# Antibody Fv variants against a Planctomycetales GGDEF domain-containing protein

The target is a GGDEF domain-containing protein from a Planctomycetales bacterium.

Target sequence: MLGWLRLFARSRVERTLLLDPDEFDAMLARERSRADRAGTRFSVLNLSIPATQLQAADLQSIAEVFHSRRRATDLTGRTQDGRIGIVLPDTSREQAEILAASLRETLGSKEITFSHTITVYPETHQ

Starting Fv, with heavy (H:) and light (L:) chains each numbered sequentially: VH: EVQLQESGPGLVKPSETLSLTCTVSGDSSSSNSYNWIRQPPGRALEWMGYIYSSGSTGYSLSLRSRITISRDTSKNQYSLRLSSVTAADTAMYYCALVIYSEEYGVYWGQGTTVTVSS VL: DIVLTQSPSSLSASVGDRVTITCRASESISVKGSDGLHWFQQKPGKAPKLLIYLASNLQSGVPSRFSGSGSGTDFTLTISSLQPEDFATYYCQQVHSTPWTFGQGTKLEIK

Folding the sequences together gives this model.
Amino acid sequence: MLGWLRLFARSRVERTLLLDPDEFDAMLARERSRADRAGTRFSVLNLSIPATQLQAADLQSIAEVFHSRRRATDLTGRTQDGRIGIVLPDTSREQAEILAASLRETLGSKEITFSHTITVYPETHQ
Amino acid sequence: EVQLQESGPGLVKPSETLSLTCTVSGDSSSSNSYNWIRQPPGRALEWMGYIYSSGSTGYSLSLRSRITISRDTSKNQYSLRLSSVTAADTAMYYCALVIYSEEYGVYWGQGTTVTVSS
Amino acid sequence: DIVLTQSPSSLSASVGDRVTITCRASESISVKGSDGLHWFQQKPGKAPKLLIYLASNLQSGVPSRFSGSGSGTDFTLTISSLQPEDFATYYCQQVHSTPWTFGQGTKLEIK
Repeated sequence: MLGWLRLFARSRVERTLLLDPDEFDAMLARERSRADRAGTRFSVLNLSIPATQLQAADLQSIAEVFHSRRRATDLTGRTQDGRIGIVLPDTSREQAEILAASLRETLGSKEITFSHTITVYPETHQ
Repeated sequence: EVQLQESGPGLVKPSETLSLTCTVSGDSSSSNSYNWIRQPPGRALEWMGYIYSSGSTGYSLSLRSRITISRDTSKNQYSLRLSSVTAADTAMYYCALVIYSEEYGVYWGQGTTVTVSS
Repeated sequence: DIVLTQSPSSLSASVGDRVTITCRASESISVKGSDGLHWFQQKPGKAPKLLIYLASNLQSGVPSRFSGSGSGTDFTLTISSLQPEDFATYYCQQVHSTPWTFGQGTKLEIK
């Protein structure tokens, strides 16, 4: 199987709908600064999709799911370690889990599976 | 094949602490929460609180001052402590696992009855 | 706290009937088009069983006569053709924000 990075790098989908890793890192830095200023919190939903499932058609399906949610999650991109990151302003861990479950249903109907983690900013300690 | 089993004393005296344990088998999920839910006789279900896979907890506002949920990861056990109990705490107590990763799911134990009485 | 109000509180119906139960939330329980609302069935002496998660998704192993619909604040559980084994109490639950809350229940009796 040819690597999904080569297909993705040549896709209009990548250039249009997902920030590259450096852009995503810059966006995260801006969101941290915004949250600090406002005294608010945000969550980051990180999706790990097996490389064997990342064909060009699959990337299009993923991008369409994010786009169909309109401007609600404009803050999406690739992480440095090859995951898909979704920054969710003013969103709790619990609400991010609901979104992850909804995405799993939508992408699952397109036969795309993923694992996920959620990071909350600022981090909560008991 | 996820299985949950509640255990603990079925009778607790007023003003004492109710302590229950949920023992879990078959859970290999990476993102989950373990929840305590109770049901007084003939009444509706009441969510009490959870412990999330990261260790973070959340509690119902009415119980927040009296409740602690904790985890013993080495034993796959989750504990509920409810202090200063009264007759109003008499209920069936359930633990429930919510799995967020791989495939969303909710799994319940069979429940254990706790009576608060002198 | 988000209050969930179910209607009706109880009902009786015959085998084969279409049954509709509603759940209304005191505020929206939607995040980016995803609704944090579950439906459970509880039979006497038994733990609750998940029927529908996130408003409309049928749990694996649950008969297709059960369906969920609605969004935002108004949700509906429908049983398209009631069976004798559907005698139970039905609960909605919101998992949108803590404290998570349940509706008061709807007792369904079959004649």

All structures and binding changes here come from a computational model judging predicted interfaces, not from measurement.

## Design 1

H:p.Tyr50Lys replaces a CDR-H2 ring that lies against target Glu94 and hydrogen-bonds to it, while H:p.Ser101Trp enlarges a CDR-H3 residue grazing target Arg104 and His116. Predicted binding is far weaker than for the starting Fv, which remains the incumbent. No reliable pose emerges, so contacts cannot explain the loss.

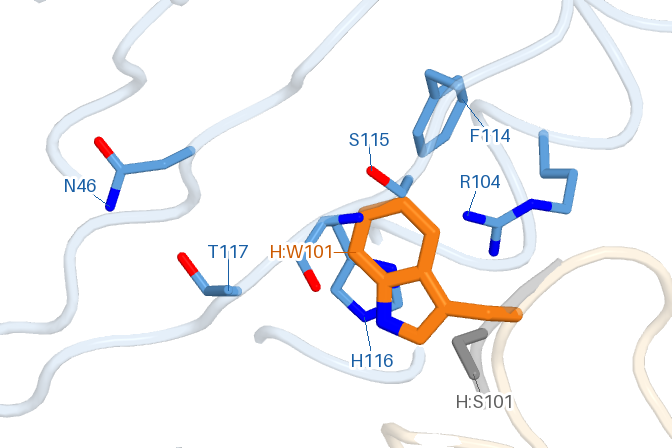
H:p.Ser101Trp overlaid on the earlier pose near target Arg104 and His116, with the old side chain gray, the new orange and target residues blue. These views use one predicted model apiece and draw its polar contacts as dashes; only those that persist from model to model count as bonds in the text.

## Design 2

H:p.Ser54Asp changes a CDR-H2 serine just reaching target Arg93, and L:p.Lys32Ser shortens a CDR-L1 lysine resting on target Leu88 and Leu99. Computed binding goes up, and this becomes the incumbent. H:Asp54 forms a salt bridge with Arg93, while L:Ser32 keeps the Leu99 contact, hydrogen-bonds to target Asp74 and makes a backbone hydrogen bond with target Arg69. Either the charge pairing or the removal of a lysine near Arg69 could be responsible.

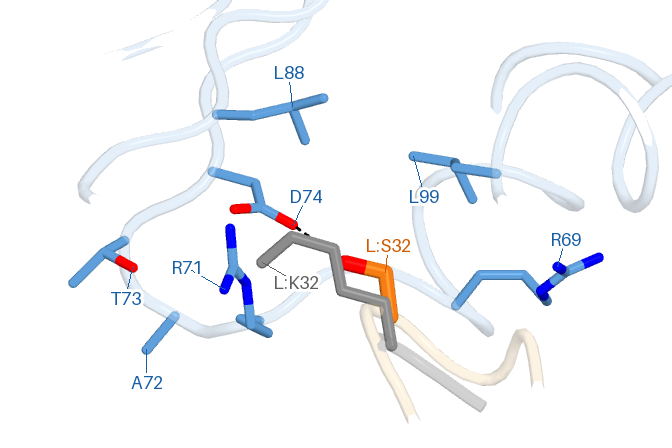
L:p.Lys32Ser among target Arg69, Asp74, Leu88 and Leu99.

## Design 3

L:p.Gly36Phe puts a ring where a CDR-L1 glycine skims target Ile98. The variant is less likely to bind than the incumbent, by the model. The ring meets target Gln95 and Leu99, but the pose shifts and contacts go elsewhere, including the backbone hydrogen bond between H:Tyr100 and target Arg104. The bulk probably fits only by displacing the Fv.

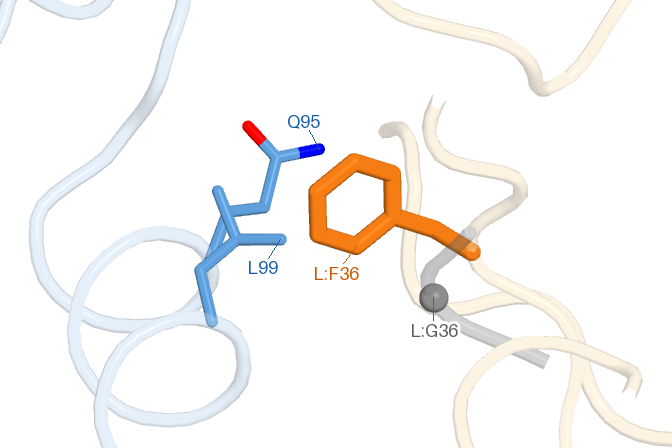
L:p.Gly36Phe beside target Gln95 and Leu99, with the old binder overlaid on the new pose.

## Design 4

L:p.Leu54Val trims a CDR-L2 leucine lying across the target's helical residues Ile98, Ala101 and Ser102. Predicted binding is stronger, so the substitution is kept. Valine touches only Ile98, and L:Ser32 gains a hydrogen bond to target Arg71. The shorter side chain may let the light chain settle more comfortably against the helix.

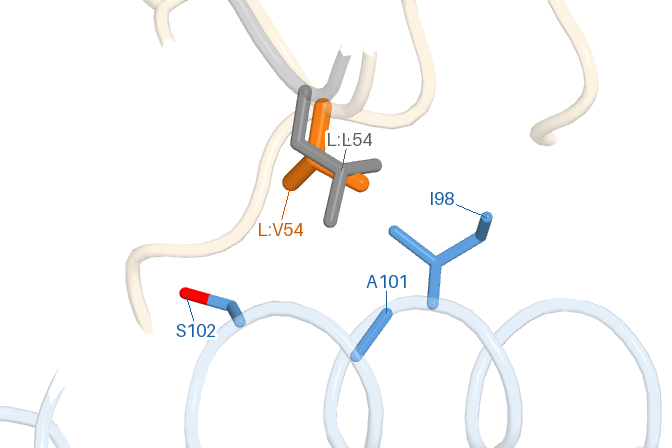
L:p.Leu54Val against target Ile98, Ala101 and Ser102.

## Design 5

H:p.Tyr50Glu swaps the tyrosine hydrogen-bonded to target Glu94 for an acid. Computed binding goes down sharply. H:Tyr52 switches its hydrogen bond from target Glu97 to Glu94, and the new carboxylate sits close to Glu94. Repulsion likely compounds the loss of the ring and its hydroxyl.

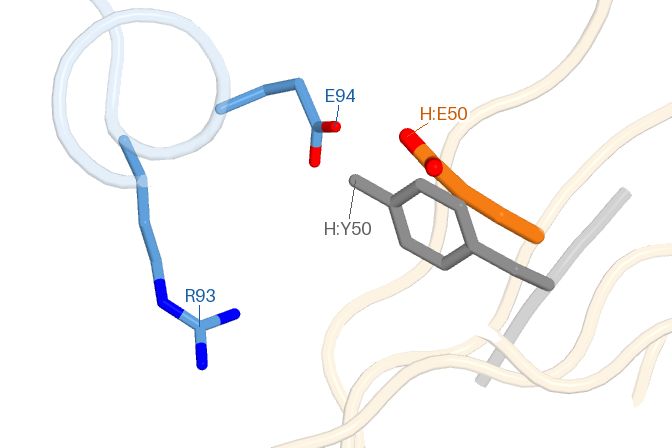
H:p.Tyr50Glu near target Arg93 and Glu94.

## Design 6

L:p.Gly33Glu alters a CDR-L1 glycine brushing target Arg69, and L:p.Val95Phe enlarges a CDR-L3 valine seated on target Ile98. The model rates this pair much less likely to bind and cannot place it with confidence. Crowding at Ile98 or lost glycine flexibility is plausible, but neither is established.

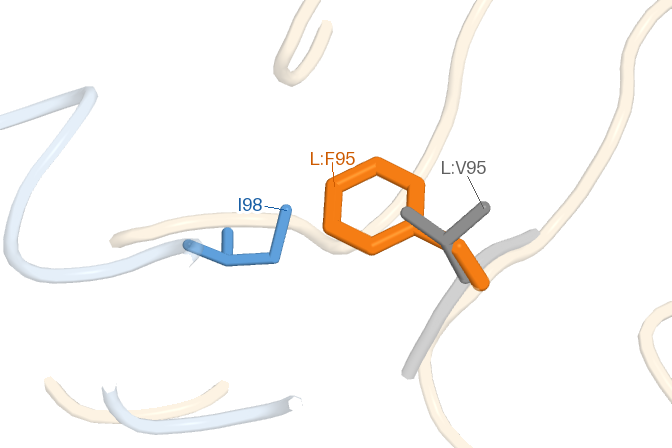
L:p.Val95Phe overlaid on the earlier pose beside target Ile98.

## Design 7

H:p.Tyr50Asp and H:p.Tyr52Asp replace two CDR-H2 rings, the first engaging target Glu94, the second target Arg93 and Glu97. Predicted binding is weaker. Neither aspartate holds a steady contact, and H:Ser56 loses its hydrogen bond to Arg93. Short acids presumably lack both the reach and the charge to suit two glutamates.

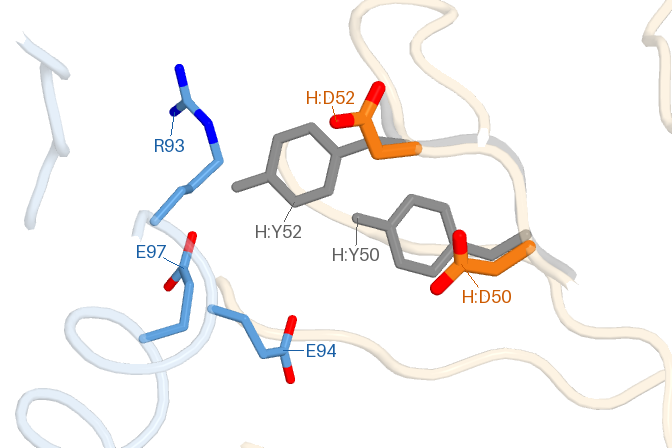
H:p.Tyr50Asp and H:p.Tyr52Asp facing target Arg93, Glu94 and Glu97.

## Design 8

H:p.Glu102Tyr changes a CDR-H3 residue with a backbone hydrogen bond to target Arg104, while L:p.Val54Leu restores leucine where valine touches target Ile98. Computed binding goes down. The backbone bond survives, and leucine leans on target Ala101 and Ser102. Undoing design 4 could account for the decline, leaving the tyrosine's effect unclear.

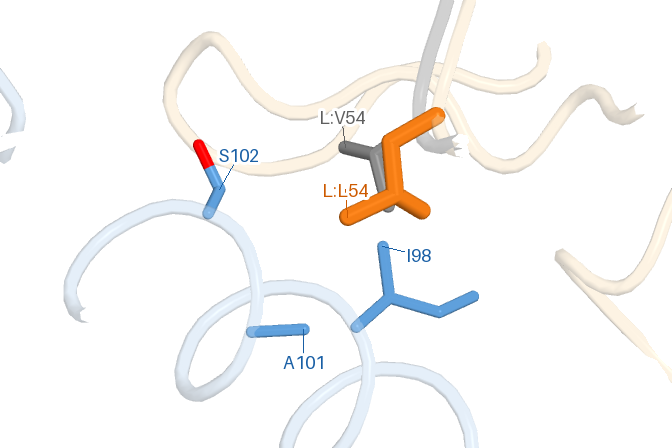
L:p.Val54Leu alongside target Ile98, Ala101 and Ser102.

## Design 9

H:p.Tyr52Asn removes the ring contacting target Arg93 and Glu97, and H:p.Asp54Thr removes the acid paired with Arg93. Predicted binding is essentially unchanged, and the incumbent stays. H:Asn52 hydrogen-bonds to target Glu94 and H:Thr54 rests against Arg93, perhaps offsetting the lost contacts, which include the H:Ser56 hydrogen bond.

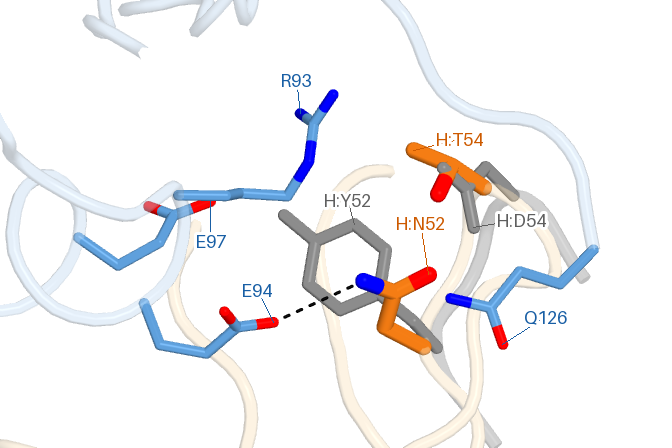
H:p.Tyr52Asn and H:p.Asp54Thr with target Arg93, Glu94 and Glu97.

## Design 10

H:p.Ser101Phe and H:p.Glu102Arg alter CDR-H3 neighbours, one grazing target His116, the other making a backbone hydrogen bond with target Arg104. By the model, binding becomes far less likely. There is no dependable pose to interpret, though this and design 1 both put a large ring at H:101, where room may be limited.

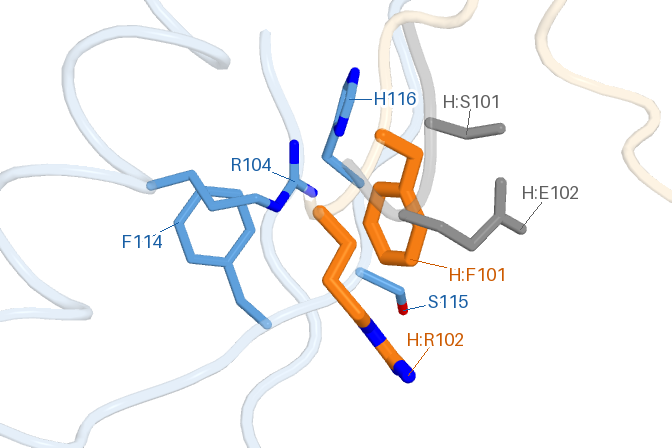
H:p.Ser101Phe and H:p.Glu102Arg overlaid on the earlier pose near target Arg104 and His116.

## Design 11

L:p.Tyr53Arg replaces a framework tyrosine that contacts and hydrogen-bonds to target Glu105; L:p.His96Ser replaces a CDR-L3 histidine doing likewise with target Gln95. Computed binding drops steeply. L:Arg53 makes a salt bridge with Glu105, but L:Ser96 retains only a backbone bond to Gln95, and H:Ser56 lets go of target Arg93. The new charge pair apparently cannot make up for the lost contacts.

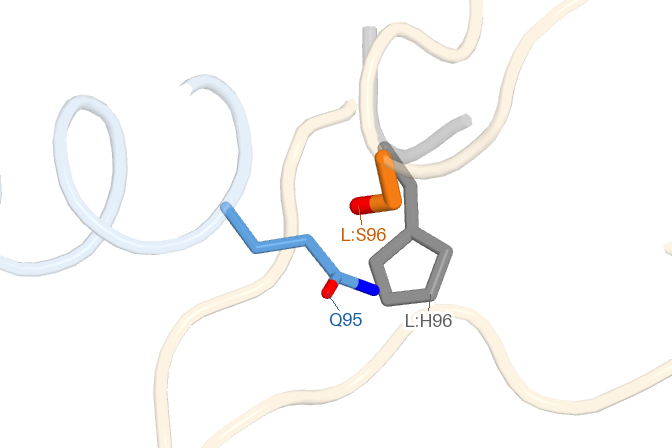
L:p.His96Ser next to target Gln95.

## Design 12

L:p.Ser34Met changes a CDR-L1 serine that hydrogen-bonds to target Arg69 and Ser102 and touches target Ile98 and Leu99. With it, L:p.Trp100Asn removes a CDR-L3 ring lying on target Glu94. Predicted binding is much weaker. Methionine touches Arg69 and Ser102 without either hydrogen bond, and asparagine finds no stable partner. The missing hydroxyl is a likely cost, though the substitutions are not separated.

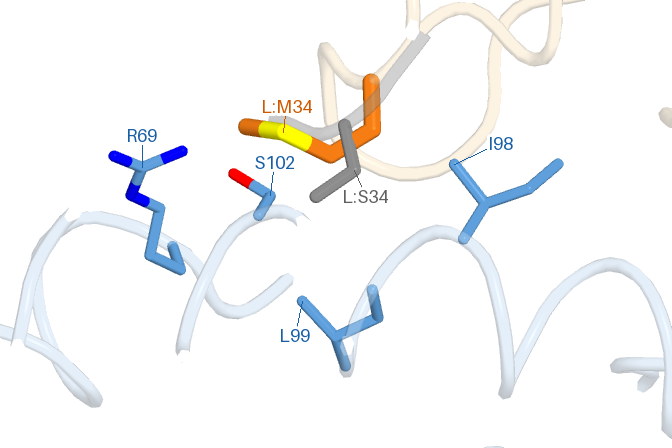
L:p.Ser34Met amid target Arg69, Ile98, Leu99 and Ser102.

## Design 13

In CDR-L2, L:p.Val54Leu lengthens the valine on target Ile98, and L:p.Asn57Arg replaces an asparagine against target Glu105. The model finds this design less likely to bind. Arginine touches Glu105 without a salt bridge, leucine sits on target Ala101, and L:Ser32 loses its bond to target Arg71. As in design 8, leucine is a reasonable suspect.

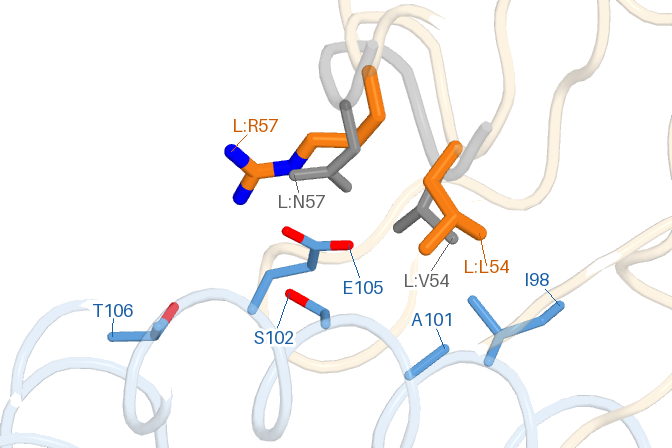
L:p.Val54Leu and L:p.Asn57Arg along target Ile98, Ala101 and Glu105.

## Design 14

L:p.Ser34Tyr enlarges the serine bonded to target Arg69 and Ser102, while L:p.Trp100Phe shrinks the ring on target Glu94. Computed binding falls. Phenylalanine keeps the Glu94 contact, but tyrosine hydrogen-bonds only to Arg69. As in design 12, L:Ser32 comes off target Leu99, suggesting that bulk at L:34 disturbs the loop.

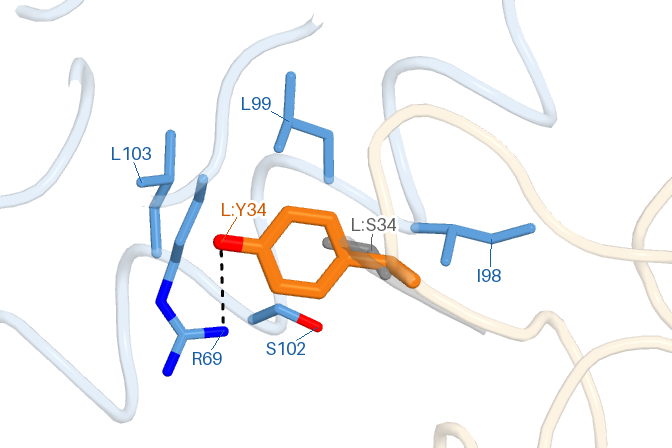
L:p.Ser34Tyr near target Arg69, Leu99 and Ser102.

## Design 15

L:p.His96Phe and L:p.Trp100Ile change the CDR-L3 histidine hydrogen-bonded to target Gln95 and the tryptophan on target Glu94. Predicted binding is stronger, and both pass into the incumbent. L:Phe96 gives up the hydrogen bonds but spans Gln95 and target Ile98, while L:Ile100 has no lasting contact.

Across the interface, H:Ser101 gains backbone hydrogen bonds with target Arg104 and His116, although H:Tyr104 and L:Ser32 shed contacts. Nonpolar cover for Ile98 and a better-seated CDR-H3 may explain the gain, which cannot be assigned to either substitution alone.

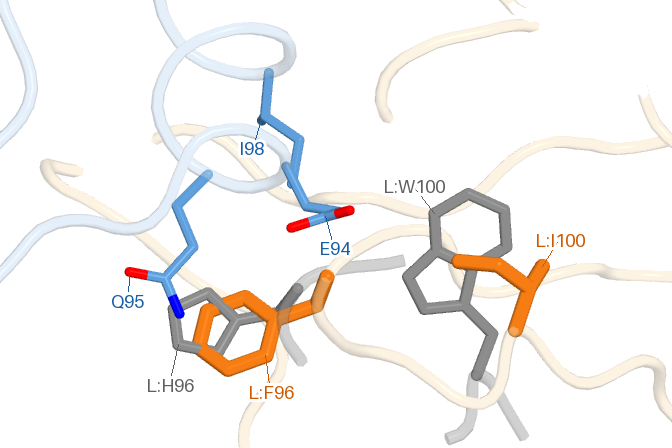
L:p.His96Phe and L:p.Trp100Ile with target Glu94, Gln95 and Ile98.

## Design 16

H:p.Ser31Asn changes a CDR-H1 serine hydrogen-bonded to target Glu97. H:p.Tyr100Pro replaces a CDR-H3 tyrosine that lies on Glu97 and has a backbone bond to target Arg104. Against the new incumbent, computed binding goes down. Proline preserves both contacts and touches target His116, while asparagine trades Glu97 for the His116 backbone. H:Ser101 loses its own hold on His116, so the new contacts may displace better ones.

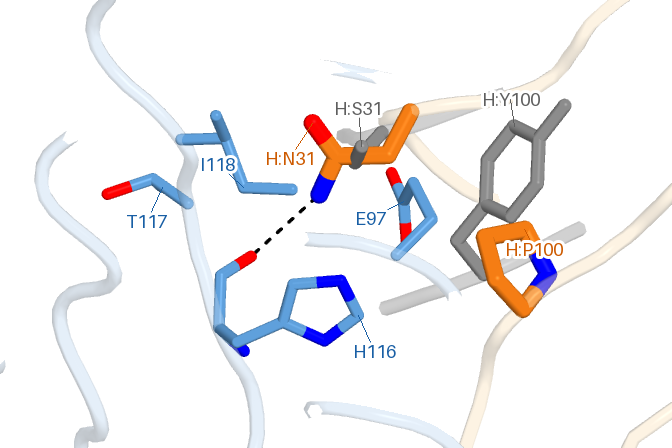
H:p.Ser31Asn and H:p.Tyr100Pro near target Glu97 and His116.

## Design 17

H:p.Tyr52Trp enlarges the ring on target Arg93, and H:p.Asp54Ser removes that arginine's salt-bridge partner. Predicted binding is far weaker. Tryptophan spreads over target Arg93, Glu94 and Glu97, but H:Ser54 makes no steady contact, H:Ser56 loses its Arg93 bond and H:Ser101 leaves target His116. Broader packing seems a poor exchange for these polar interactions.

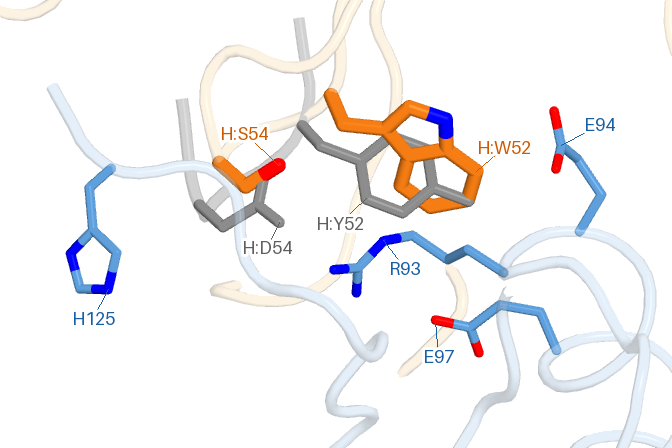
H:p.Tyr52Trp and H:p.Asp54Ser facing target Arg93, Glu94 and Glu97.

## What the predictions favor

Design 15 is the best overall, carrying H:p.Ser54Asp, L:p.Lys32Ser, L:p.Leu54Val, L:p.His96Phe and L:p.Trp100Ile. Its interface is confidently modelled, and its predicted binding is far stronger than that of the starting Fv.

Final sequence: VH: EVQLQESGPGLVKPSETLSLTCTVSGDSSSSNSYNWIRQPPGRALEWMGYIYSDGSTGYSLSLRSRITISRDTSKNQYSLRLSSVTAADTAMYYCALVIYSEEYGVYWGQGTTVTVSS VL: DIVLTQSPSSLSASVGDRVTITCRASESISVSGSDGLHWFQQKPGKAPKLLIYVASNLQSGVPSRFSGSGSGTDFTLTISSLQPEDFATYYCQQVFSTPITFGQGTKLEIK

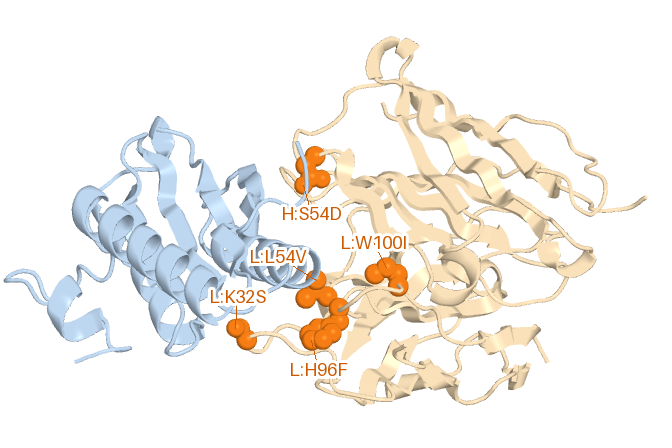
The final complex, with the target pale blue, the binder pale orange and side chains that differ from the start as orange spheres.

The modelled interface centres on the target's helical stretch from Arg93 to Glu105. At its charged beginning, the predictions favor tyrosine at H:50 for Glu94, serine at H:31 for Glu97, and an acid at H:54 with H:Tyr52 and H:Ser56 around Arg93. Asparagine at H:52 paired with threonine at H:54 does about as well. CDR-H3 holds target Arg104 and His116 largely through backbone bonds, with a small serine at H:101.

Around target Ile98, the preference is for closely fitted nonpolar side chains: valines at L:54 and L:95, and phenylalanine at L:96, tested only alongside L:Ile100. Small hydroxyl residues at L:32 and L:34 suit target Arg71, Arg69 and Ser102, while L:Tyr53 and L:Asn57 meet target Glu105.

The predictions argue against an acid at H:50, a bulky ring at L:36 and leucine at L:54. Paired substitutions also suggest, less certainly, avoiding bulk at H:101, L:34 and L:95.